# Engineering a minibinder against ExsA

The target is the exoenzyme S synthesis regulatory protein ExsA from Blastopirellula, shown by a sequence that may cover one domain: METLFRSLPNVLFCIKDRDRRYVAANDALVNATLKKTVSDVLGRRAIEVFPEMLAAGYEQQDDEVFERGVNIEDRLEMITRADCDVGWFVTHKAPIHSRTGEVIALAAISRDLEIRADEGQELGAVKEALDTLHRDYSKPLRIGELAEQTKMSASQFERRISKITGLSPRQLLTKLRIDAAAKRLRETDLSVGQIAIDTGFYDQAALTRKFREVTGLTPARYRQATSSL

The starting design is a minibinder of 85 residues: MDVETLLRALQFLSNLSGIEIEFFDIAIEAGEKLFGKGGKEILEEAREELKDLYENGDFEDEEEAKEKAVEILEKYAKKAEELSS

Structure prediction before any mutation:
């Protein structure tokens, strides 16, 4: 039973408002901060409750959610632990909207990989590769070149990405492109052909085949099914 | 209702890592701060159905239980959407 809903003392959960201030946090998150109680964390920003160098990165990711209305998933972060140690975590974030469609908050979780920052020196290179995938998925990207930049073998790189994300690097790239295409289908009137180019697909046919394979719907059907008009 | 988007955010996070009832208690309080009292009943109903899944659910493993939890969240997000119209 506990594994169903996981008694997860190493899973951090929070909700932040538009001012990047905590409006909700679980005990695991509070224990990872420099503070002792939930009341010491609520109403504050990450830069006020975590080491400034680390918190700047958390708030940059928050800016992506608030400014772009995008989900964040499978991002590596270094976060302090209760004993003031620093460890590697995988972070996911999702926007929360007001009635008028504005992003007014985000919800976030971070899962402890149970790897110390100094034991996982190669994870800095993996983090950089993951950040590149998330930033540059719409551009021509060669998975082999990313692996070379980490100074790992291609198989080691694949294992690391798969362990973190549950996906091969190529599957992750495809997922990022499809997610970006789905967002544009919901939020713009751009043609499917233009969305294909904007999200890194060779042409409309390539996007349509992969989009249908991943989502079960063509881009046109997806747009029709999710239209807010 | 505006709580639909909170439910969708929780659905997204649950699909990636599972969900705890404790997170729902926290989410209800956040929902009241973000949206006022509108939608509190929907959040509480979702919480109770998730609690029932945890305590009495007919599932074989963690993956099936996660799938059922995501279905419950989808149900209440849709209910919240319909009540906003």
């Amino acid at each position: 039973m506990e594994t169903l809903f996981r008694s997860l003392p190493n899973v951090l959960f929070c909700i932040k408002d538009r001012d990047r201030r905590y409006v909700a946090a679980n005990d695991a998150l509070v224990n990872a901060t420099l503070k002792k109680t939930v009341s010491d964390v609520l109403g504050r920003r990450a830069i006020e409750v975590f080491p400034e160098m680390l918190a700047a990165g958390y708030e940059q990711q928050d800016d992506e959610v608030f400014e772009r209305g995008v989900n964040i998933e499978d991002r590596l972060e270094m976060i302090t632990r209760a004993d003031c140690d620093v460890g590697w975590f995988v972070t996911h974030k999702a926007p929360i909207h007001s009635r008028t469609g504005e992003v007014i908050a985000l919800a976030a979780i971070s899962r402890d990989l149970e790897i110390r920052a100094d034991e996982g020196q190669e994870l800095g290179a993996v983090k950089e590769a993951l950040d590149t995938l998330h930033r540059d998925y719409s551009k021509p990207l060669r998975i082999g070149e990313l692996a070379e930049q980490t100074k790992m073998s291609a198989s080691q790189f694949e294992r690391r990405i798969s362990k973190i994300t549950g996906l091969s690097p190529r599957q992750l790239l495809t997922k990022l492109r499809i997610d970006a295409a789905a967002k544009r289908l919901r939020e713009t009137d751009l043609s499917v052909g233009q969305i294909a180019i904007d999200t890194g697909f060779y042409d409309q046919a390539a996007l349509t085949r992969k989009f249908r394979e991943v989502t079960g719907l063509t881009p046109a059907r997806y747009r029709q099914a999710t239209s807010s008009l | 209702m505006d709580v639909e988007t909170l439910l969708r955010a929780l659905q997204f996070l649950s699909n990636l890592s599972g969900i705890e009832i404790e997170f729902f208690d926290i989410a209800i309080e956040a929902g009241e701060k973000l949206f006022g009292k509108g939608g509190k009943e929907i959040l509480e109903e979702a919480r109770e159905e998730l609690k029932d899944l945890y305590e009495n659910g007919d599932f074989e493993d963690e993956e099936e239980a996660k799938e059922k939890a995501v279905e419950i969240l989808e149900k209440y997000a849709k209910k919240a959407e319909e009540l906003s119209s």

The binding site centres on the target's β-strands, which present hydrophobic side chains such as Phe13, Ile15, Ile96 and Ile109. Binder helices 1 and 2 lie across this surface, and the loop joining them sits beside the target's N-terminal segment. All structures and binding effects here come from model predictions, and none is an experimental result.

Each round applies one or more mutations to the baseline, the best design so far.

## The helices over the strands

Round 1 makes p.Thr5Asp, early in helix 1, and the design ranks worse. Binder Thr5 rests against target Ile96 and His97 and forms a hydrogen bond to the His97 backbone. The variant cannot be placed reliably on the target, so its contacts are unknown. Aspartate adds a charge and lacks the hydroxyl's ability to donate a hydrogen bond, which may explain the decline. The baseline keeps threonine.

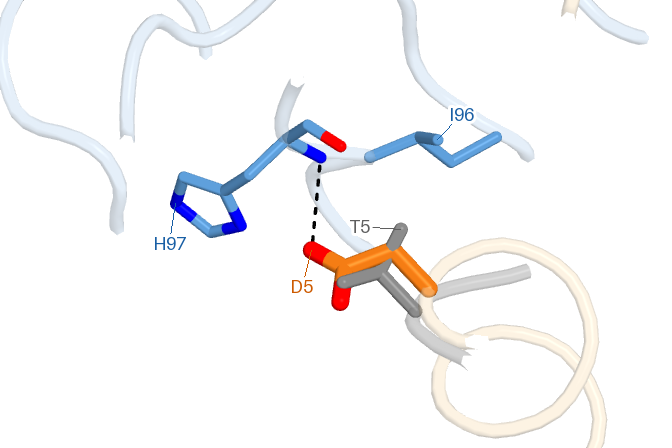
The p.Thr5Asp site, with the old side chain in gray, the new one in orange, and target Ile96 and His97 in blue. Only one of the repeated predictions is pictured each time, with dashes for its possible hydrogen bonds; the discussion ignores those that don't recur across predictions.

In round 2, p.Phe23Ala in helix 2 leaves the design far less likely to bind, by the model. The binder's phenyl ring reaches target Val11, Phe13 and Asn26, whereas the alanine variant yields no trustworthy complex. A methyl group probably cannot fill the space over this largely hydrophobic patch. Phe23 stays.

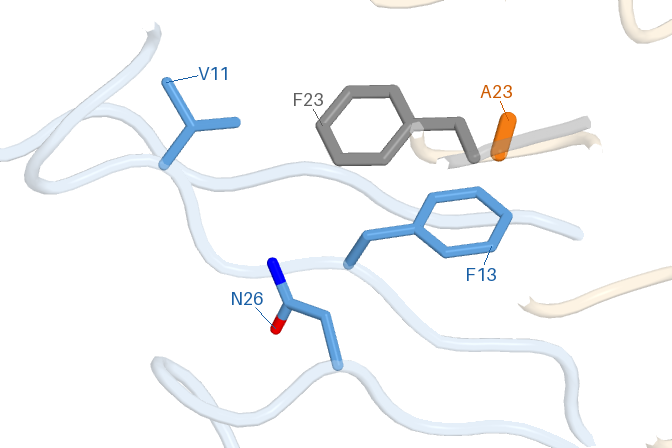
Binder p.Phe23Ala beside target Val11, Phe13 and Asn26.

## The connecting loop and its flanking helices

Round 3 introduces p.Glu20Arg in the loop between helices 1 and 2, and the variant ranks better. Glutamate lies against target Arg6 and Ser7 and hydrogen-bonds to the backbone of Leu8. Arginine instead bonds to the backbone of target Pro9 and leans on Val11, as suits a long side chain tipped with hydrogen bond donors. Nearby, binder Glu22 gains a hydrogen bond to target Asn26 and escapes the like charge of Asp27. Both adjustments may contribute, and Arg20 enters the baseline.

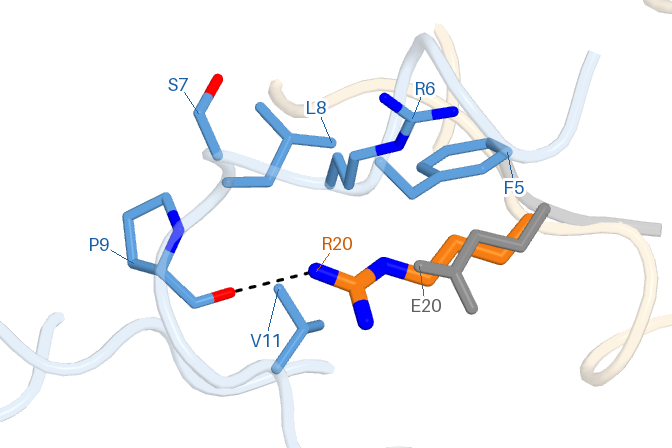
Binder p.Glu20Arg with target Arg6, Ser7, Leu8, Pro9 and Val11.

With p.Thr5Ser, round 4 gives a design that the model finds more likely to bind. Serine preserves threonine's contacts with target Ile96 and His97, including the backbone hydrogen bond, and forms a further hydrogen bond to His97. Binder Asp2 loses its bond to the backbone of target Arg99. Together with round 1, this suggests that the position suits a small, neutral hydroxyl, perhaps more easily oriented without threonine's methyl group. Ser5 is carried forward.

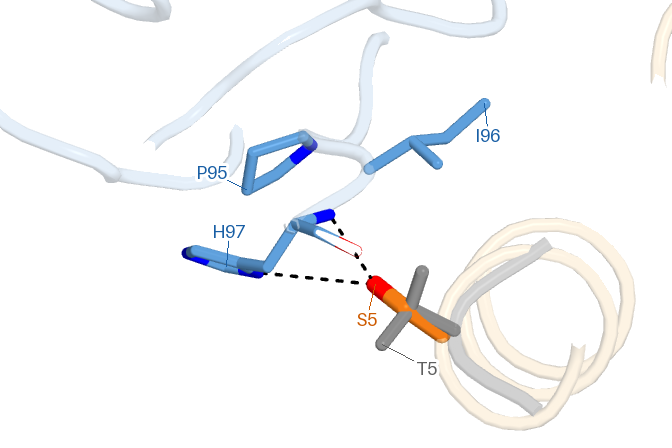
Binder p.Thr5Ser next to target Pro95, Ile96 and His97.

Round 5 alters both helices with p.Leu13Met/p.Phe23Leu and ranks about the same. Methionine retains leucine's contacts with target Ala107, Ala108 and Ile109, exchanging His92 for Lys93. Binder Leu23 still meets target Phe13 and Asn26 but no longer reaches Val11 or Ile109. Meanwhile, binder Ile26 picks up target Ala25, and binder Lys33 picks up Val23. Sizeable hydrophobic replacements appear tolerable as a pair, though their separate effects are unknown. Neither is adopted.

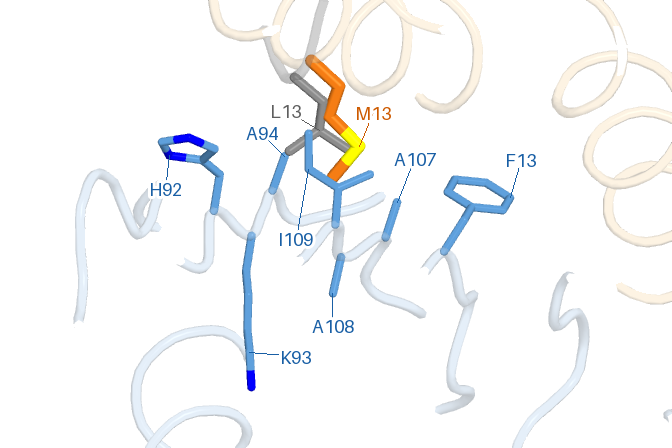
Binder p.Leu13Met among target His92, Lys93, Ala107, Ala108 and Ile109.

## The target's N-terminal segment

Round 6 tests p.Ile19Trp/p.Tyr54Phe, in the connecting loop and helix 3, and the pair ranks better. Binder Ile19 only grazes target Phe5, whereas Trp19 lies against Leu4 and shares a backbone-to-backbone hydrogen bond with it. The binder's ring at position 54, now without its hydroxyl, moves from target Phe5 to Glu2, Thr3 and Leu4. Binder Ile21 also pairs its backbone with that of target Glu2, while binder Ser17 and Arg20 regain contact with Ile109 and Val11, respectively.

The target's tail thus seems to settle along the binder in a strand-like arrangement supported by aromatic side chains. Neither mutation can take the credit alone, and both join the baseline.

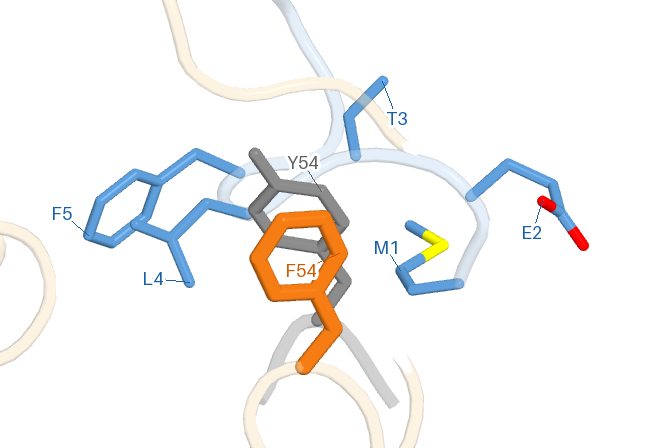
Binder p.Tyr54Phe with the target segment from Met1 to Phe5.

After p.Gly18Ile in the same loop, the round 7 design ranks worse. Glycine makes only glancing contact with target Leu8, and isoleucine engages both Leu8 and Pro9. However, binder Trp19 no longer rests on target Leu4, and binder Ile21 loses its hydrogen bond and packing with Glu2. Glycine permits backbone angles that a β-branched residue resists, so the added contact may come at the cost of the loop's shape. Gly18 remains.

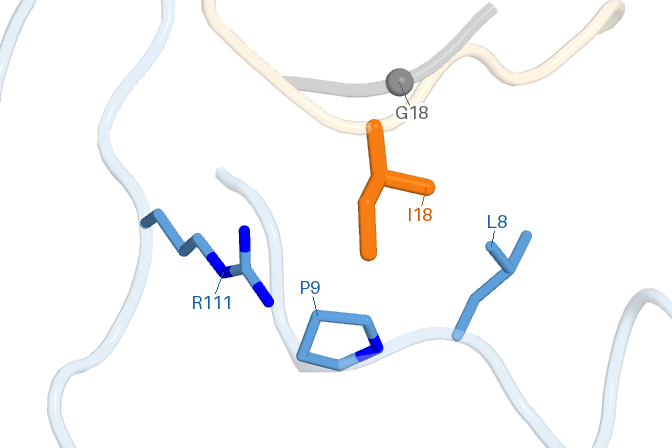
Binder p.Gly18Ile near target Leu8, Pro9 and Arg111.

## The rim around target Ile96 and Ala105

Round 8 places p.Glu4Pro at the start of helix 1, with essentially no change in rank. Neither residue has a lasting contact with the target. Binder Met1 gains target Ile96 and Ile104, and binder Asp2 pairs its backbone with that of His97, but binder Trp19 loses its packing against Leu4. Proline is often tolerated in a helix's first turn, which may apply here. The baseline is unchanged.

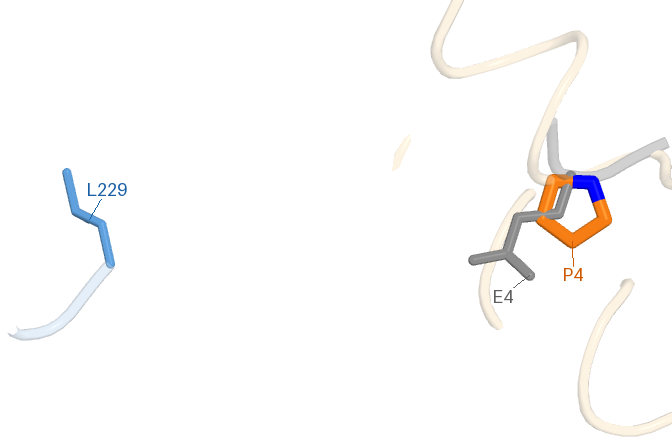
Binder p.Glu4Pro, drawn with target Leu229.

The round 9 mutation, p.Met1Arg, leaves the design about as likely to bind, by the model. Old and new side chains alike merely brush target Arg99. Elsewhere, binder Lys33 gains target Val23 while binder Ile26 loses Ala25. The binder's first residue appears to contribute little, and the mutation is set aside.

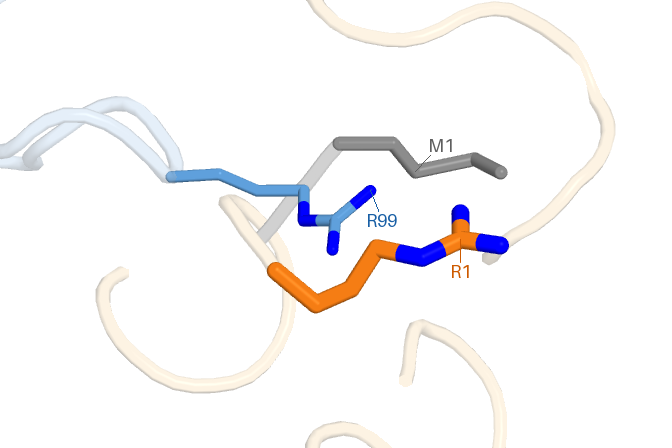
Binder p.Met1Arg near target Arg99, with the old binder superimposed on the new pose.

Round 10 combines p.Leu34Ile/p.Glu81Arg, in helices 2 and 4, and ranks roughly level with the baseline. Binder position 34 trades target Ala105 for Val23, one nonpolar neighbour for another. Position 81 has no persistent partner with either charge, and binder Ile21 loses its packing against target Glu2. The exchanges bring no evident net benefit, and neither mutation is kept.

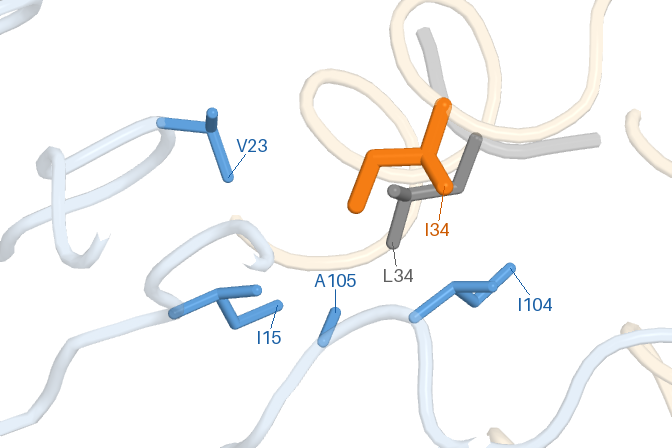
Binder p.Leu34Ile among target Ile15, Val23, Ile104 and Ala105.

## The loop junction and the central strands

In round 11, p.Ile21His at the start of helix 2 ranks far worse. Isoleucine lies against target Glu2, their backbones hydrogen-bonded, while histidine holds no stable contact. Binder Trp19 and Ala65 also lose their packing against target Leu4, and binder Arg20 loses its bond to Pro9. A new salt bridge from binder Asp2 to target Arg99 does not compensate. The polar ring probably disturbs the local geometry, illustrating how a backbone bond can depend on a side chain. Ile21 is retained.

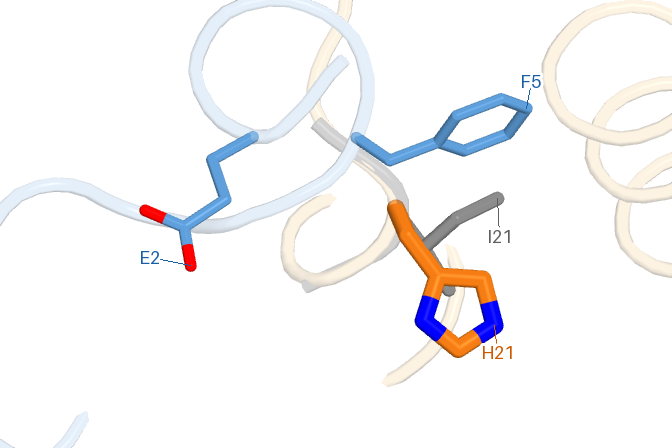
Binder p.Ile21His beside target Glu2 and Phe5.

Round 12 tries p.Arg20Leu, and the model judges binding far less likely. Leucine keeps the contact with target Leu8 but misses Val11, and its side chain cannot hydrogen-bond to Pro9. Binder Ile21 releases target Glu2 and binder Phe54 leaves Thr3, although Trp19 and Phe54 now touch target Phe5. Both glutamate and arginine at position 20 bond to the target's backbone, so a polar anchor seems important, with arginine the better fit. Arg20 stays.

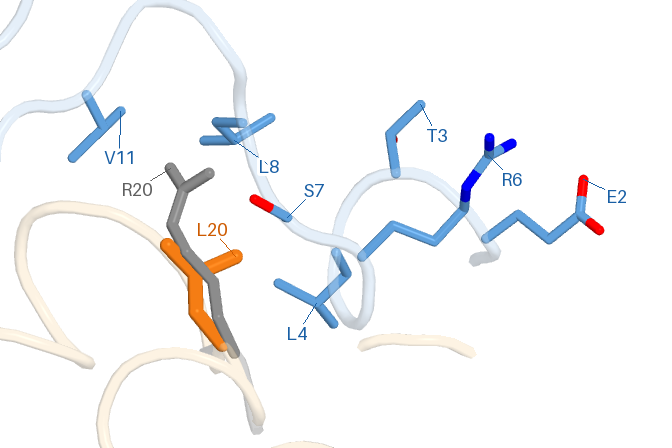
Binder p.Arg20Leu with target residues including Glu2, Leu4, Leu8 and Val11.

The round 13 pair, p.Leu13Lys/p.Leu16Ala in helix 1, ranks far worse. In the baseline, binder Leu13 nestles among target His92, Lys93, Ala107, Ala108 and Ile109, and binder Leu16 covers Glu73 and His92. The model finds no dependable placement for the variant. Burying a lysine charge and shortening a neighbouring leucine could each be costly, and this round cannot separate them. Both leucines remain.

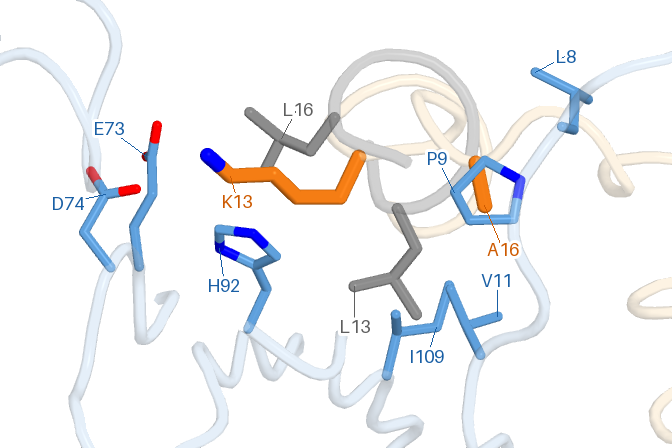
Binder p.Leu13Lys/p.Leu16Ala, overlaid on the earlier design's pose, near target Glu73, His92 and Ile109.

## The outer helices and the edges of the site

Round 14 makes p.Lys51Glu/p.Lys66Phe in helices 3 and 4, and the design ranks worse. The binder lysines only skim target Glu2 and Leu4, respectively, and their replacements make no consistent contact. Binder Arg20 and Ile21 lose their hydrogen bonds to the target's tail and binder Phe12 leaves target Glu73, while the backbone of binder Ser84 gains a bond to Arg99. Repulsion between Glu51 and target Glu2 is conceivable, but the contacts do not establish a cause. Both mutations are dropped.

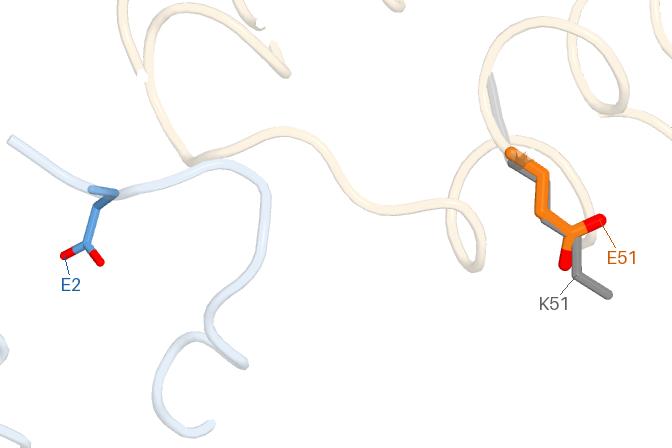
Binder p.Lys51Glu and target Glu2.

With p.Glu55Ala in helix 3, round 15 ranks much like the baseline. Glutamate has no regular partner on the target, and alanine only just reaches target Met1. Binder Lys33 gains contact with target Val23. Position 55 appears peripheral, and the baseline keeps glutamate.

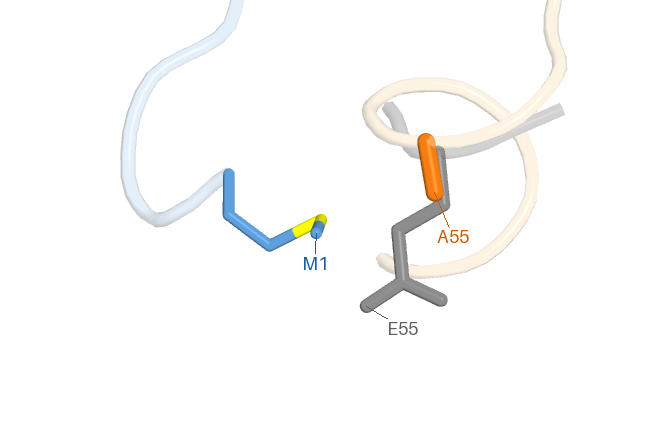
Binder p.Glu55Ala near target Met1.

Round 16 introduces p.Asp2Ala, just ahead of helix 1, and the predicted likelihood of binding holds about steady. Either residue sits against target Ser98. Binder Ser5 loses its additional hydrogen bond to target His97, which cautions against attributing the round 4 gain to that bond alone. Alanine is not carried forward.

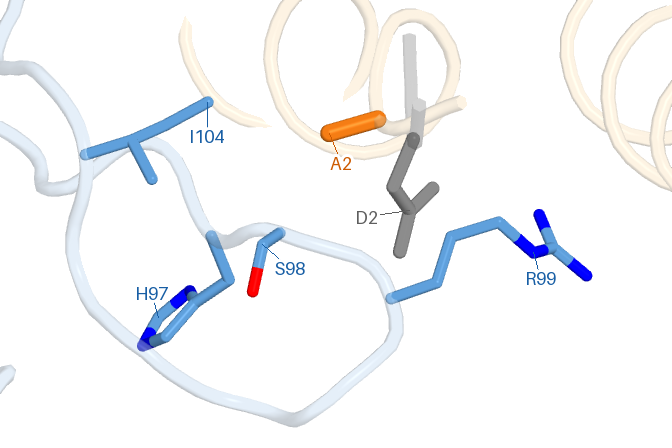
Binder p.Asp2Ala with target His97, Ser98, Arg99 and Ile104.

In round 17, p.Phe35Leu in helix 2 makes no appreciable difference to the ranking. Phenylalanine touches target Ile96, whereas the smaller leucine keeps no firm contact. Binder Met1 moves onto Ile96, binder Asp2 forms a backbone bond with target His97, and binder Ala30 gains target Ala24. These additions may offset the missing ring. The baseline retains Phe35.

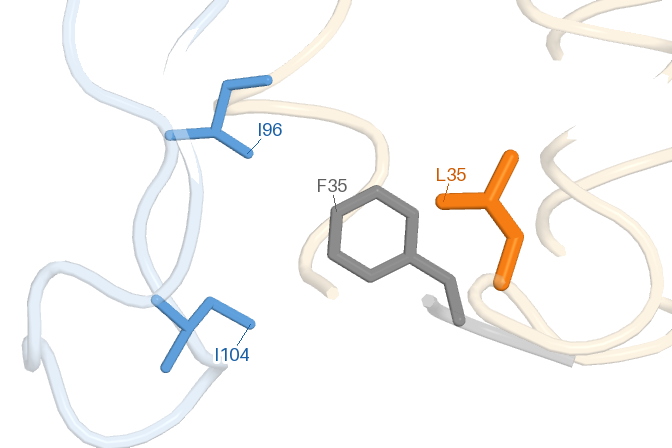
Binder p.Phe35Leu beside target Ile96 and Ile104.

## The whole interface

The best design overall comes from round 6 and carries p.Thr5Ser/p.Ile19Trp/p.Glu20Arg/p.Tyr54Phe. It ranks far better than the starting design, and its interface is predicted with confidence.

Its sequence is: MDVESLLRALQFLSNLSGWRIEFFDIAIEAGEKLFGKGGKEILEEAREELKDLFENGDFEDEEEAKEKAVEILEKYAKKAEELSS

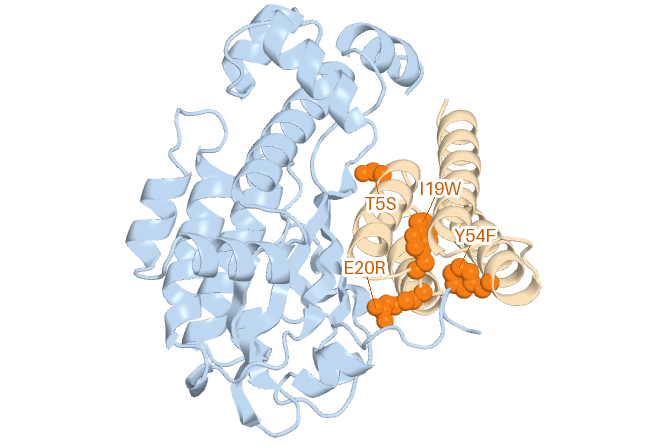
The final complex, with the target in pale blue, the binder in pale orange, and side chains that differ from the start as orange spheres.

The predictions favor a binder that covers the target's strands with substantial hydrophobic side chains. Binder Leu13 and Leu16 serve the patch around target His92 and Ile109, while binder Leu10, Phe23 and Ile26 surround target Phe13. At the rim, a small hydroxyl residue at binder position 5 suits target His97, with serine preferred.

Along the target's N-terminal segment, the predictions favor hydrogen bonds to its backbone. The preferred binder has a flexible Gly18, a long hydrogen bond donor in Arg20 and an aliphatic Ile21, together with the aromatic pair Trp19 and Phe54.

The changes to avoid, by the model, are aspartate at binder position 5, isoleucine at 18, leucine at 20, histidine at 21 and alanine at 23, as well as Lys13 with Ala16 and Glu51 with Phe66. The substitutions tried at positions 1, 2, 4, 34, 35, 55 and 81 matter little. Predicted binding appears to depend chiefly on keeping the hydrophobic centre filled and the target's backbone engaged on either side of it.